Engineer: The target is a UspA domain protein from Actinomycetes: MAAKRIVVGVDGSEESKRALRWAARQAQLVGAELELITAWDIPVTFGVPVYADDVDLADAARQVLQETVAEVLGERPAVPVRPTVVQGQPARALVEASKDAELLVVGSRGRGGIVGALLGSTSDYCIRHAKCPIVVLHGDRDA

The starting design is a 70-residue minibinder: MYIEEKKIGDYNITIKIDDDGNWGLTISSKDNIIIVYFKHDDDDTDEKEVKEIALKKARKFLKQILEQLQ

Here is the predicted structure of the unmutated complex.
């Protein structure tokens, strides 16, 4: 029997942590694996990198993902977890991953969300383009 | 557009299905909102059949999510 897969966007924000916690409970309920996607890219202004020193941006993204997993799921998650670090736009990576996923889970806003908006750019794009059902979590407590 | 509203325990439930079979499920309480969206991508299916399929899917997700919340 092929394993079901739930994809979760993780950017270290509190909303992404709530999304991860919810997704893990759902994965346990339905017997699915989790794929966690964290994206990174080089900050640029008019095609020029902004303060790119010797920092490995992929490694920084990986650390955010690792810290989030440890904080939210602990050292021994109850479901299989596949962490994925991708260079590029987070929303496009999530939509691509949704093509064969059972479910895509995101918070309503992420780390870079617009003040006053209900949905961030990532969740809005995913709602429009996901290839599987998408769950958007919004609130101050665990679902 | 089809709209179904009900209350189960402390949760207010709304299911909305448009004419194209796109559906949304909202489960809300005083502290949390869970919204499930699915955009239908098949234009050849009869409008009535599309709505019935979408409703069945939305109710399936509702049952699963309520089970998690308990």
């Amino acid at each position: 029997m092929a394993a079901k897969r739930i994809v979760v966007g993780v950017d270290g924000s509190e909303e992404s942590k709530r999304a991860l916690r919810w997704a893990a409970r759902q994965a346990q309920l339905v017997g699915a694996e989790l794929e966690l996607i964290t994206a990174w890219d080089i900050p640029v202004t008019f095609g020029v990198p902004v303060y790119a020193d010797d920092v490995d941006l992929a490694d920084a993204a990986r650390q955010v993902l690792q810290e989030t997993v440890a904080e939210v799921l602990g050292e021994r998650p109850a479901v299989p977890v596949r962490p994925t670090v991708v260079q590029g736009q987070p929303a496009r990576a999530l939509v691509e991953a949704s093509k064969d996923a059972e479910l895509l889970v995101v918070g309503s806003r992420g780390r870079g969300g617009i003040v006053g908006a209900l949905l961030g750019s990532t969740s809005d794009y995913c709602i429009r383009h996901a290839k599987c059902p998408i769950v958007v979590l919004h609130g101050d407590r665990d679902a | 557009m089809y709209i179904e509203e009900k209350k189960i325990g402390d949760y207010n439930i709304t299911i909305k299905i448009d004419d194209d079979g796109n559906w949304g499920l909202t489960i809300s309480s005083k502290d949390n909102i869970i919204i499930v969206y699915f955009k239908h991508d098949d234009d050849d299916t009869d409008e009535k059949e599309v709505k019935e399929i979408a409703l069945k899917k939305a109710r399936k997700f509702l049952k699963q999510i309520l089970e998690q919340l308990q």

How does it sit?

Analyst: Every structure and outcome here is computed; nothing is measured in an assay. The binder's fourth strand pairs with a target strand, with I33, I35 and Y37 making backbone hydrogen bonds to the target's H138, V136 and I134. The binder's helix rests F61 on the target's L103 and P133, and brings I65 and Q68 against the target helix carrying W22.

Engineer: Take I to Y at position 33 and I to T at position 35. Both isoleucines pair with the target strand, and I33 also leans on its H138. Does this hurt or help binding?

Analyst: It is predicted to help, and this variant becomes the template. The contacts stay the same, so they don't explain the gain or assign it to either edit.

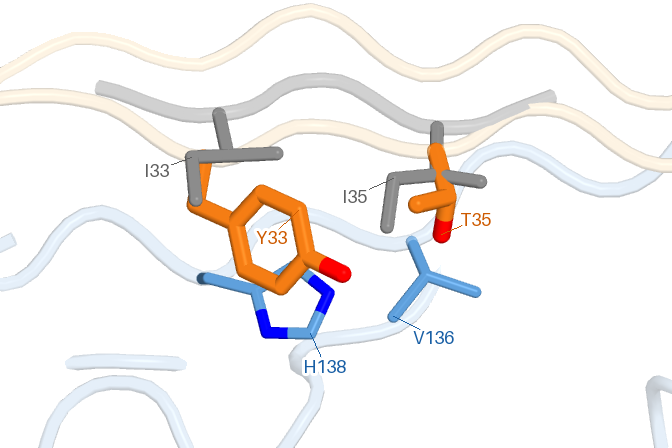
I to Y at position 33 and I to T at position 35 near the target's V136 and H138, with old side chains gray, new ones orange and target residues blue. In every panel, a dashed line is a polar contact in that particular model; only those that persist from model to model count as bonds in the text.

Engineer: With Y to D at position 37 and F to R at position 38, is binding tightened or loosened? Y37 covers the target's I127, I134 and V136, and F38 meets its C132 and P133.

Analyst: Seemingly neither, in the model, so the template stays. D37 keeps the backbone bond but packs only against I127. R38 retains the phenylalanine's partners and hydrogen-bonds to the target's K131 backbone. That, plus new packing by the binder's T35, K39 and F61, may offset the loss.

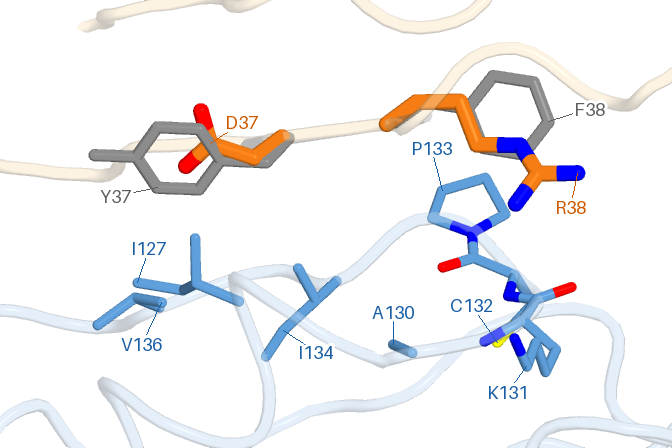
Y to D at position 37 and F to R at position 38 beside the target's I127 and K131 through I134.

Engineer: Is N to Q at position 32 with Q to N at position 68 an improvement or a regression? N32 grazes the target's D140; Q68 hydrogen-bonds to its W22 and Q26 and lies against W22 and R25.

Analyst: A predicted improvement, and the new template. Q32 makes no lasting contact. N68 hydrogen-bonds to the target's R25, Q26 and W22 backbone, and both it and the binder's E67 reach the target's L29. The shorter amide may fit more snugly, though neither edit is isolated.

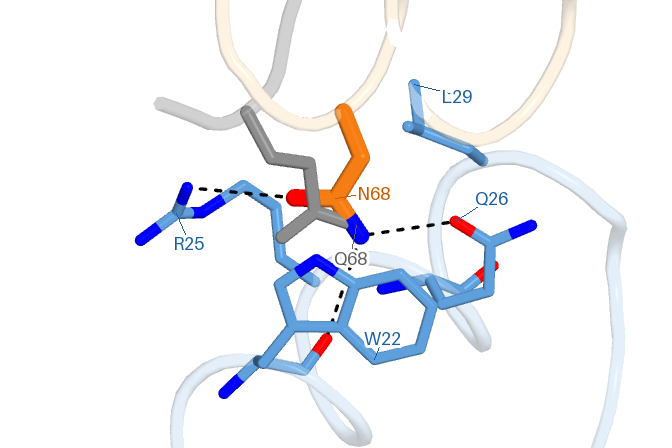
Q to N at position 68 beside the target's W22, R25, Q26 and L29.

Engineer: Would ordering I to W at position 34 with F to Y at position 38 give me a better binder? I34 rests on the target's L137, F38 on its C132 and P133.

Analyst: No, a worse one by prediction. Both keep their partners and W34 adds the target's W22, but the binder's E67 leaves L29. The added bulk may unsettle the helix.

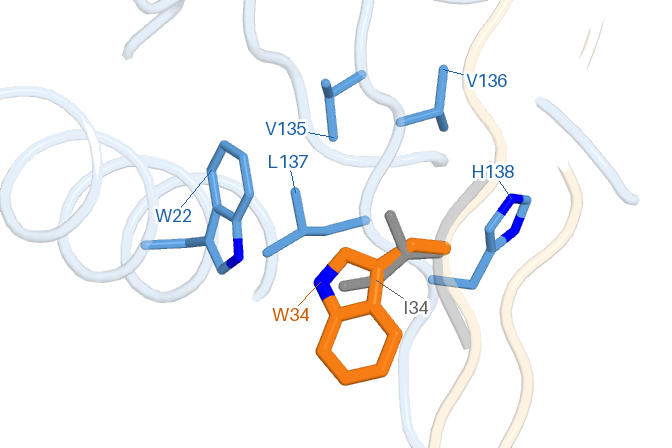
I to W at position 34 near the target's W22 and L137.

Engineer: Does I to N at position 34 with Q to N at position 64 hurt or help? I34 sits on the target's L137, while Q64 only brushes its Q26.

Analyst: It hurts badly in the prediction, leaving no reliable binding arrangement. A polar amide against leucine is the likelier culprit, but the edits come together.

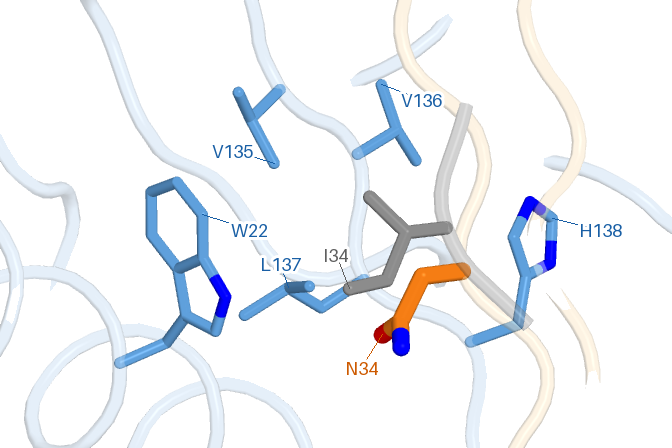
I to N at position 34 near the target's W22 and L137.

Engineer: Does Y to T at position 33 tighten or loosen binding? Y33 bonds to the target's H138 through the backbone and leans on it.

Analyst: Neither, as modelled. T33 keeps both interactions, suggesting the ring is dispensable.

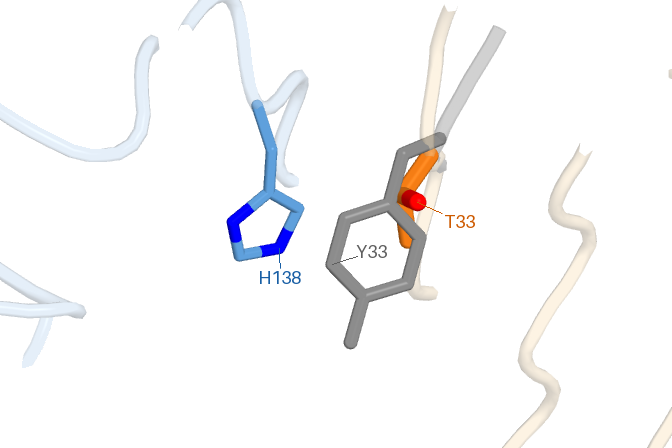
Y to T at position 33 beside the target's H138.

Engineer: Improvement or regression for K to H at position 39 with N to L at position 68? K39 skims the target's R128; N68 holds its hydrogen bonds to the target helix.

Analyst: A predicted regression. H39 finds no stable partner. L68 still meets the target's W22 and R25, but the hydrogen bonds go, as do the binder's contacts with L29. A bulky nonpolar group may suit this partly polar spot poorly.

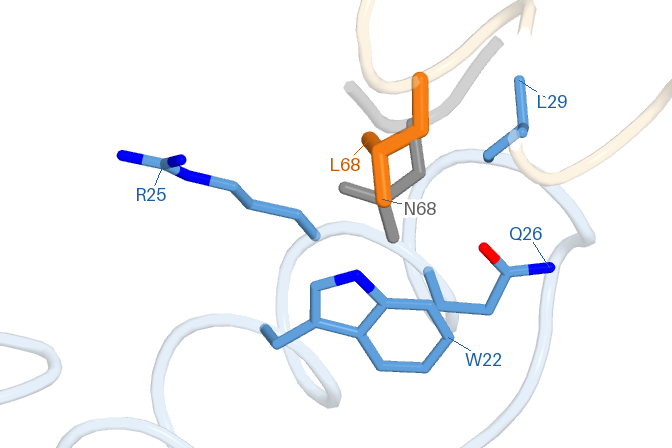
N to L at position 68 beside the target's W22, R25, Q26 and L29.

Engineer: Would Y to P at position 37 with N to S at position 68 be a better binder to order? Y37 pairs with the target's I134 and covers its hydrophobic neighbours; N68 engages the target helix.

Analyst: No, it is expected to be far worse, and the model cannot place it confidently. Proline lacks a backbone NH and probably disrupts strand pairing; serine's share is unknown.

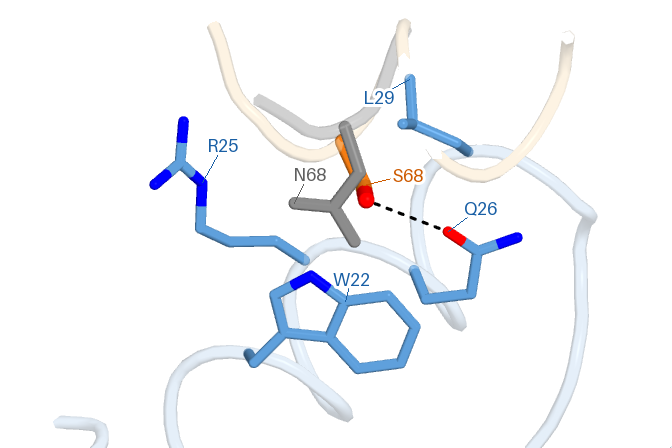
N to S at position 68 near the target's W22, R25, Q26 and L29.

Engineer: Does F to Y at position 61 with I to A at position 65 hurt or help? F61 touches the target's L103, and I65 its W22.

Analyst: Neither, computationally. A65 hardly reaches W22, but the binder's I34 now does. Y61 packs against L103 and P133 and hydrogen-bonds to the target's E102 backbone, so gains may balance losses.

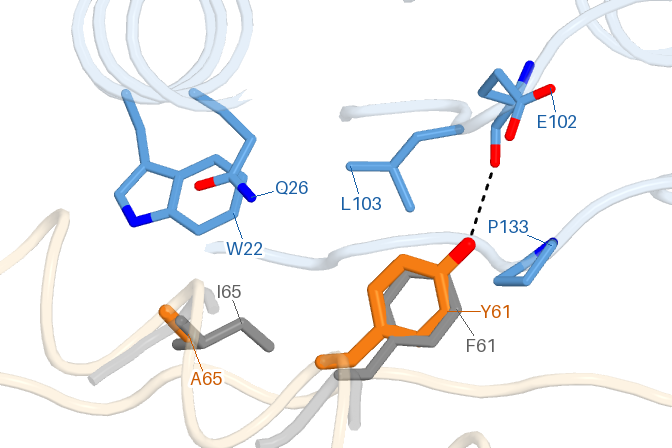
F to Y at position 61 and I to A at position 65 near the target's W22, E102, L103 and P133.

Engineer: Is binding tightened or loosened by Y to Q at position 37 with N to D at position 68? These replace the ring on the target's I127, I134 and V136 and the amide on its helix.

Analyst: Greatly loosened, by the look of the prediction, with no dependable placement. Since D37 is tolerated alongside R38, losing the ring may not suffice; disturbing both areas together could be the problem.

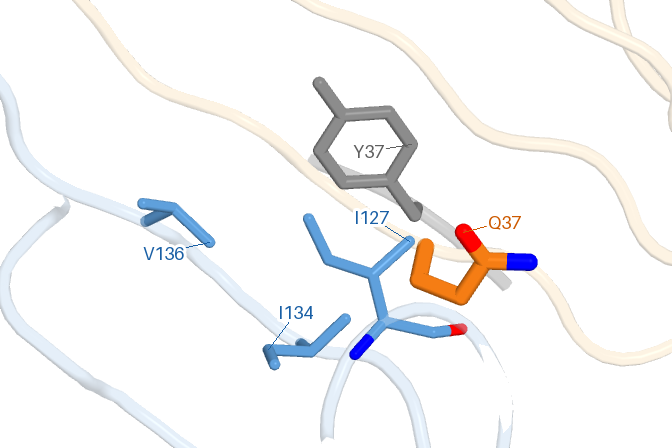
Y to Q at position 37 near the target's I127, I134 and V136.

Engineer: Is Y to F at position 33 with F to S at position 61 an improvement or a regression? Y33 lies against the target's H138, F61 against its L103.

Analyst: Neither; it is predicted to perform on par. F33 keeps the same contacts. S61 loses touch with the target, while the binder's W23 picks up the target's P133, perhaps compensating.

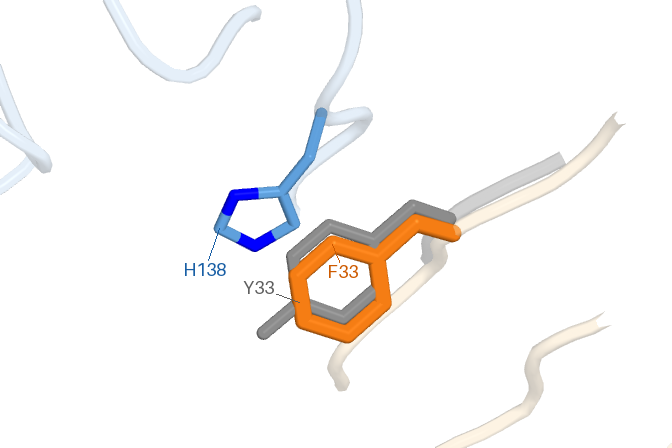
Y to F at position 33 beside the target's H138.

Engineer: Would ordering E to D at position 67 get me a better binder? E67 rests on the target's L29.

Analyst: No, an equivalent one in the model. D67 merely grazes the target's R25, so that L29 contact seems to matter little.

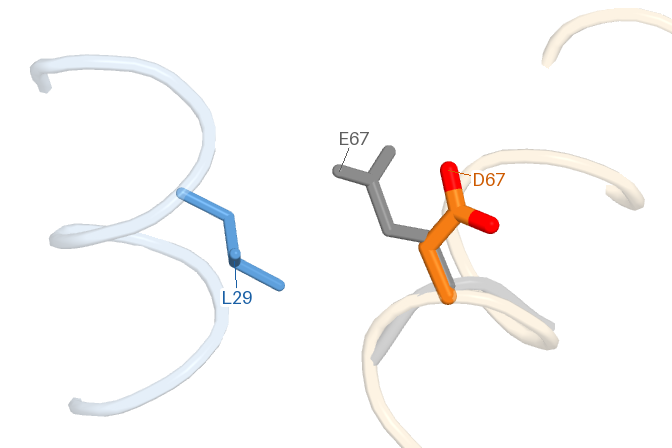
E to D at position 67 near the target's L29.

Engineer: Does E to D at position 67 hurt or help when joined by N to G at position 68? E67 meets the target's L29, and N68 its W22, R25, Q26 and L29.

Analyst: Neither, by prediction. Both new residues make only glancing contact, so N68's hydrogen bonds appear dispensable here. Leucine's poorer showing may reflect its bulk or the accompanying H39.

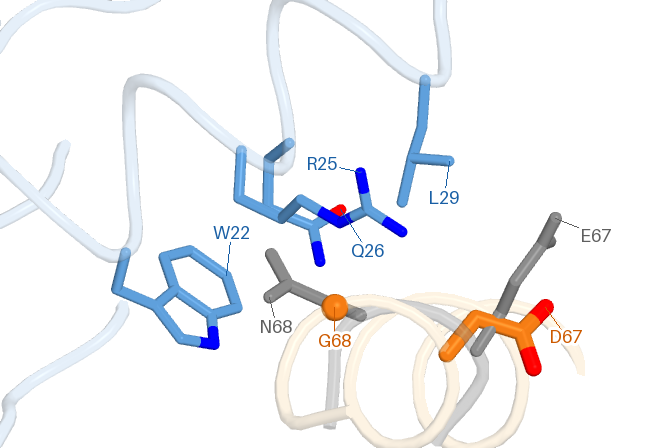
E to D at position 67 and N to G at position 68 near the target's W22, R25, Q26 and L29.

Engineer: With F to K at position 38, is binding tightened or loosened? F38 lies on the target's C132 and P133.

Analyst: Tightened, going by the model, and this becomes the template. K38 keeps both partners, while the binder's E67 leaves L29. Lysine's carbon chain can pack while its charge stays in water, though the contacts don't explain the gain.

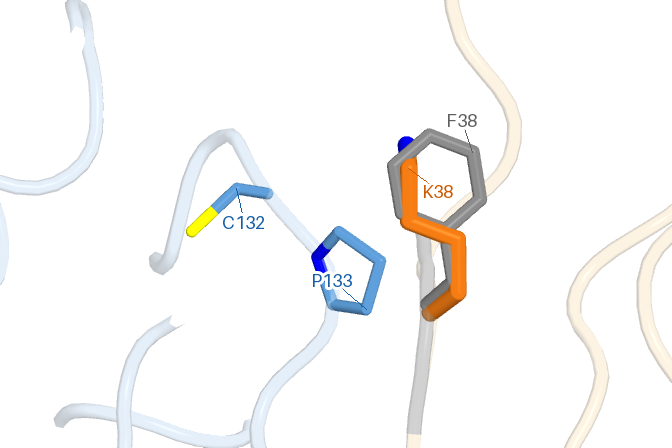
F to K at position 38 beside the target's C132 and P133.

Engineer: Improvement or regression for F to M at position 61 with Q to M at position 64? F61 now touches the target's L103, P133 and V135; Q64 brushes its Q26.

Analyst: A computed improvement, carried forward as the template. M61 keeps L103 and P133, and M64 still only skims Q26. Flexible methionine may settle more easily, but neither edit can claim the credit alone.

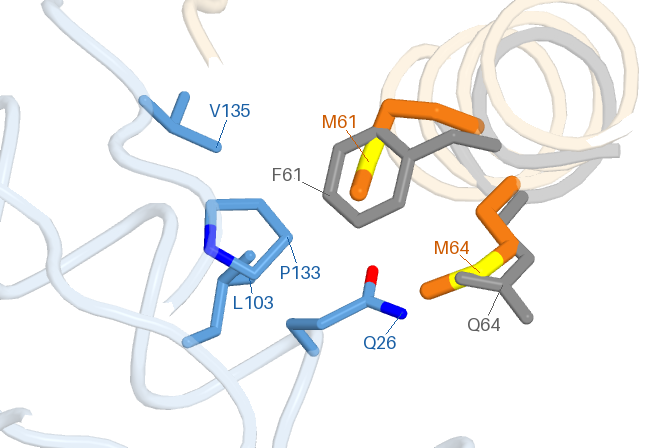
F to M at position 61 and Q to M at position 64 near the target's Q26, L103, P133 and V135.

Engineer: Would ordering T to V at position 35 give me a better binder? T35 pairs with the target's V136, and here also touches and hydrogen-bonds to its H138.

Analyst: No, a worse one is predicted. V35 keeps only the backbone pairing, and the binder's N68 loses a hydrogen bond to the target's W22. Valine has nearly threonine's shape, which points to the hydroxyl as the useful part.

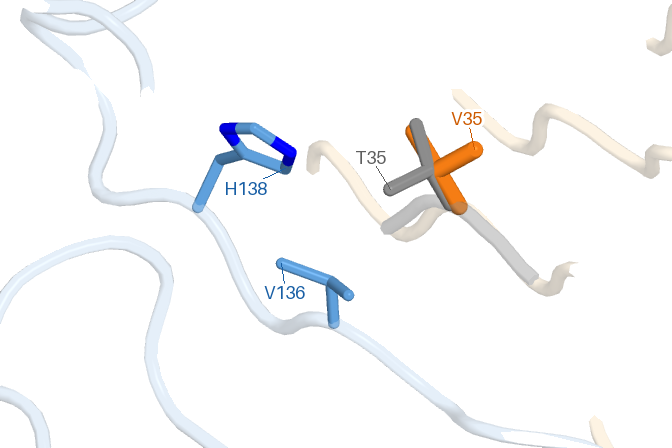
T to V at position 35 beside the target's V136 and H138.

Engineer: Does V to I at position 36 with L to K at position 69 hurt or help? V36 sits on the target's V135, and L69 grazes its W22.

Analyst: It is predicted to hurt. I36 stays on V135, K69 brushes the target's R25, and the binder's N68 loses a hydrogen bond to W22. Crowding by isoleucine or repulsion between lysine and arginine could be responsible.

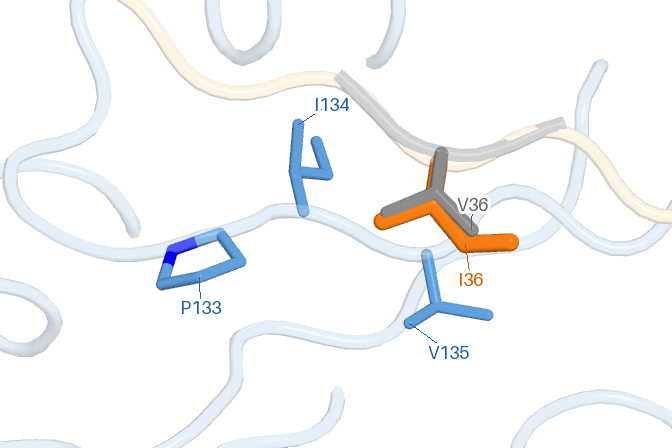
V to I at position 36 beside the target's P133, I134 and V135.

Engineer: Which design comes out best overall?

Analyst: The template carrying Q32, Y33, T35, K38, M61, M64 and N68. It is predicted to bind far better than the start, with a confidently modelled interface: MYIEEKKIGDYNITIKIDDDGNWGLTISSKDQYITVYKKHDDDDTDEKEVKEIALKKARKMLKMILENLQ

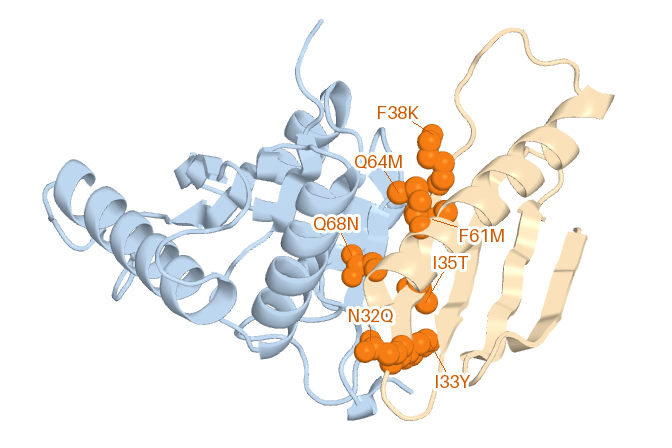
The final complex, with the target pale blue, the binder pale orange and side chains that differ from the start as orange spheres.

Engineer: What does this target want from a binder?

Analyst: The predictions favor a strand whose positions 33, 35 and 37 pair with the target's H138, V136 and I134. Position 33 accepts several side chains, while 35 prefers threonine's hydroxyl beside H138. The best design keeps modest hydrophobic residues at 34 and 36 against the target's L137 and V135, tyrosine at 37 over its hydrophobic patch, and lysine at 38 along its C132 and P133.

The binder's helix is more forgiving: methionine at 61, paired with another at 64, and asparagine at 68 do well, though serine at 61 and glycine at 68 are tolerated. Avoid valine at 35 and, on evidence from paired edits only, proline in the strand, tryptophan or asparagine at 34, leucine at 68, isoleucine at 36 with lysine at 69, and changing 37 and 68 together.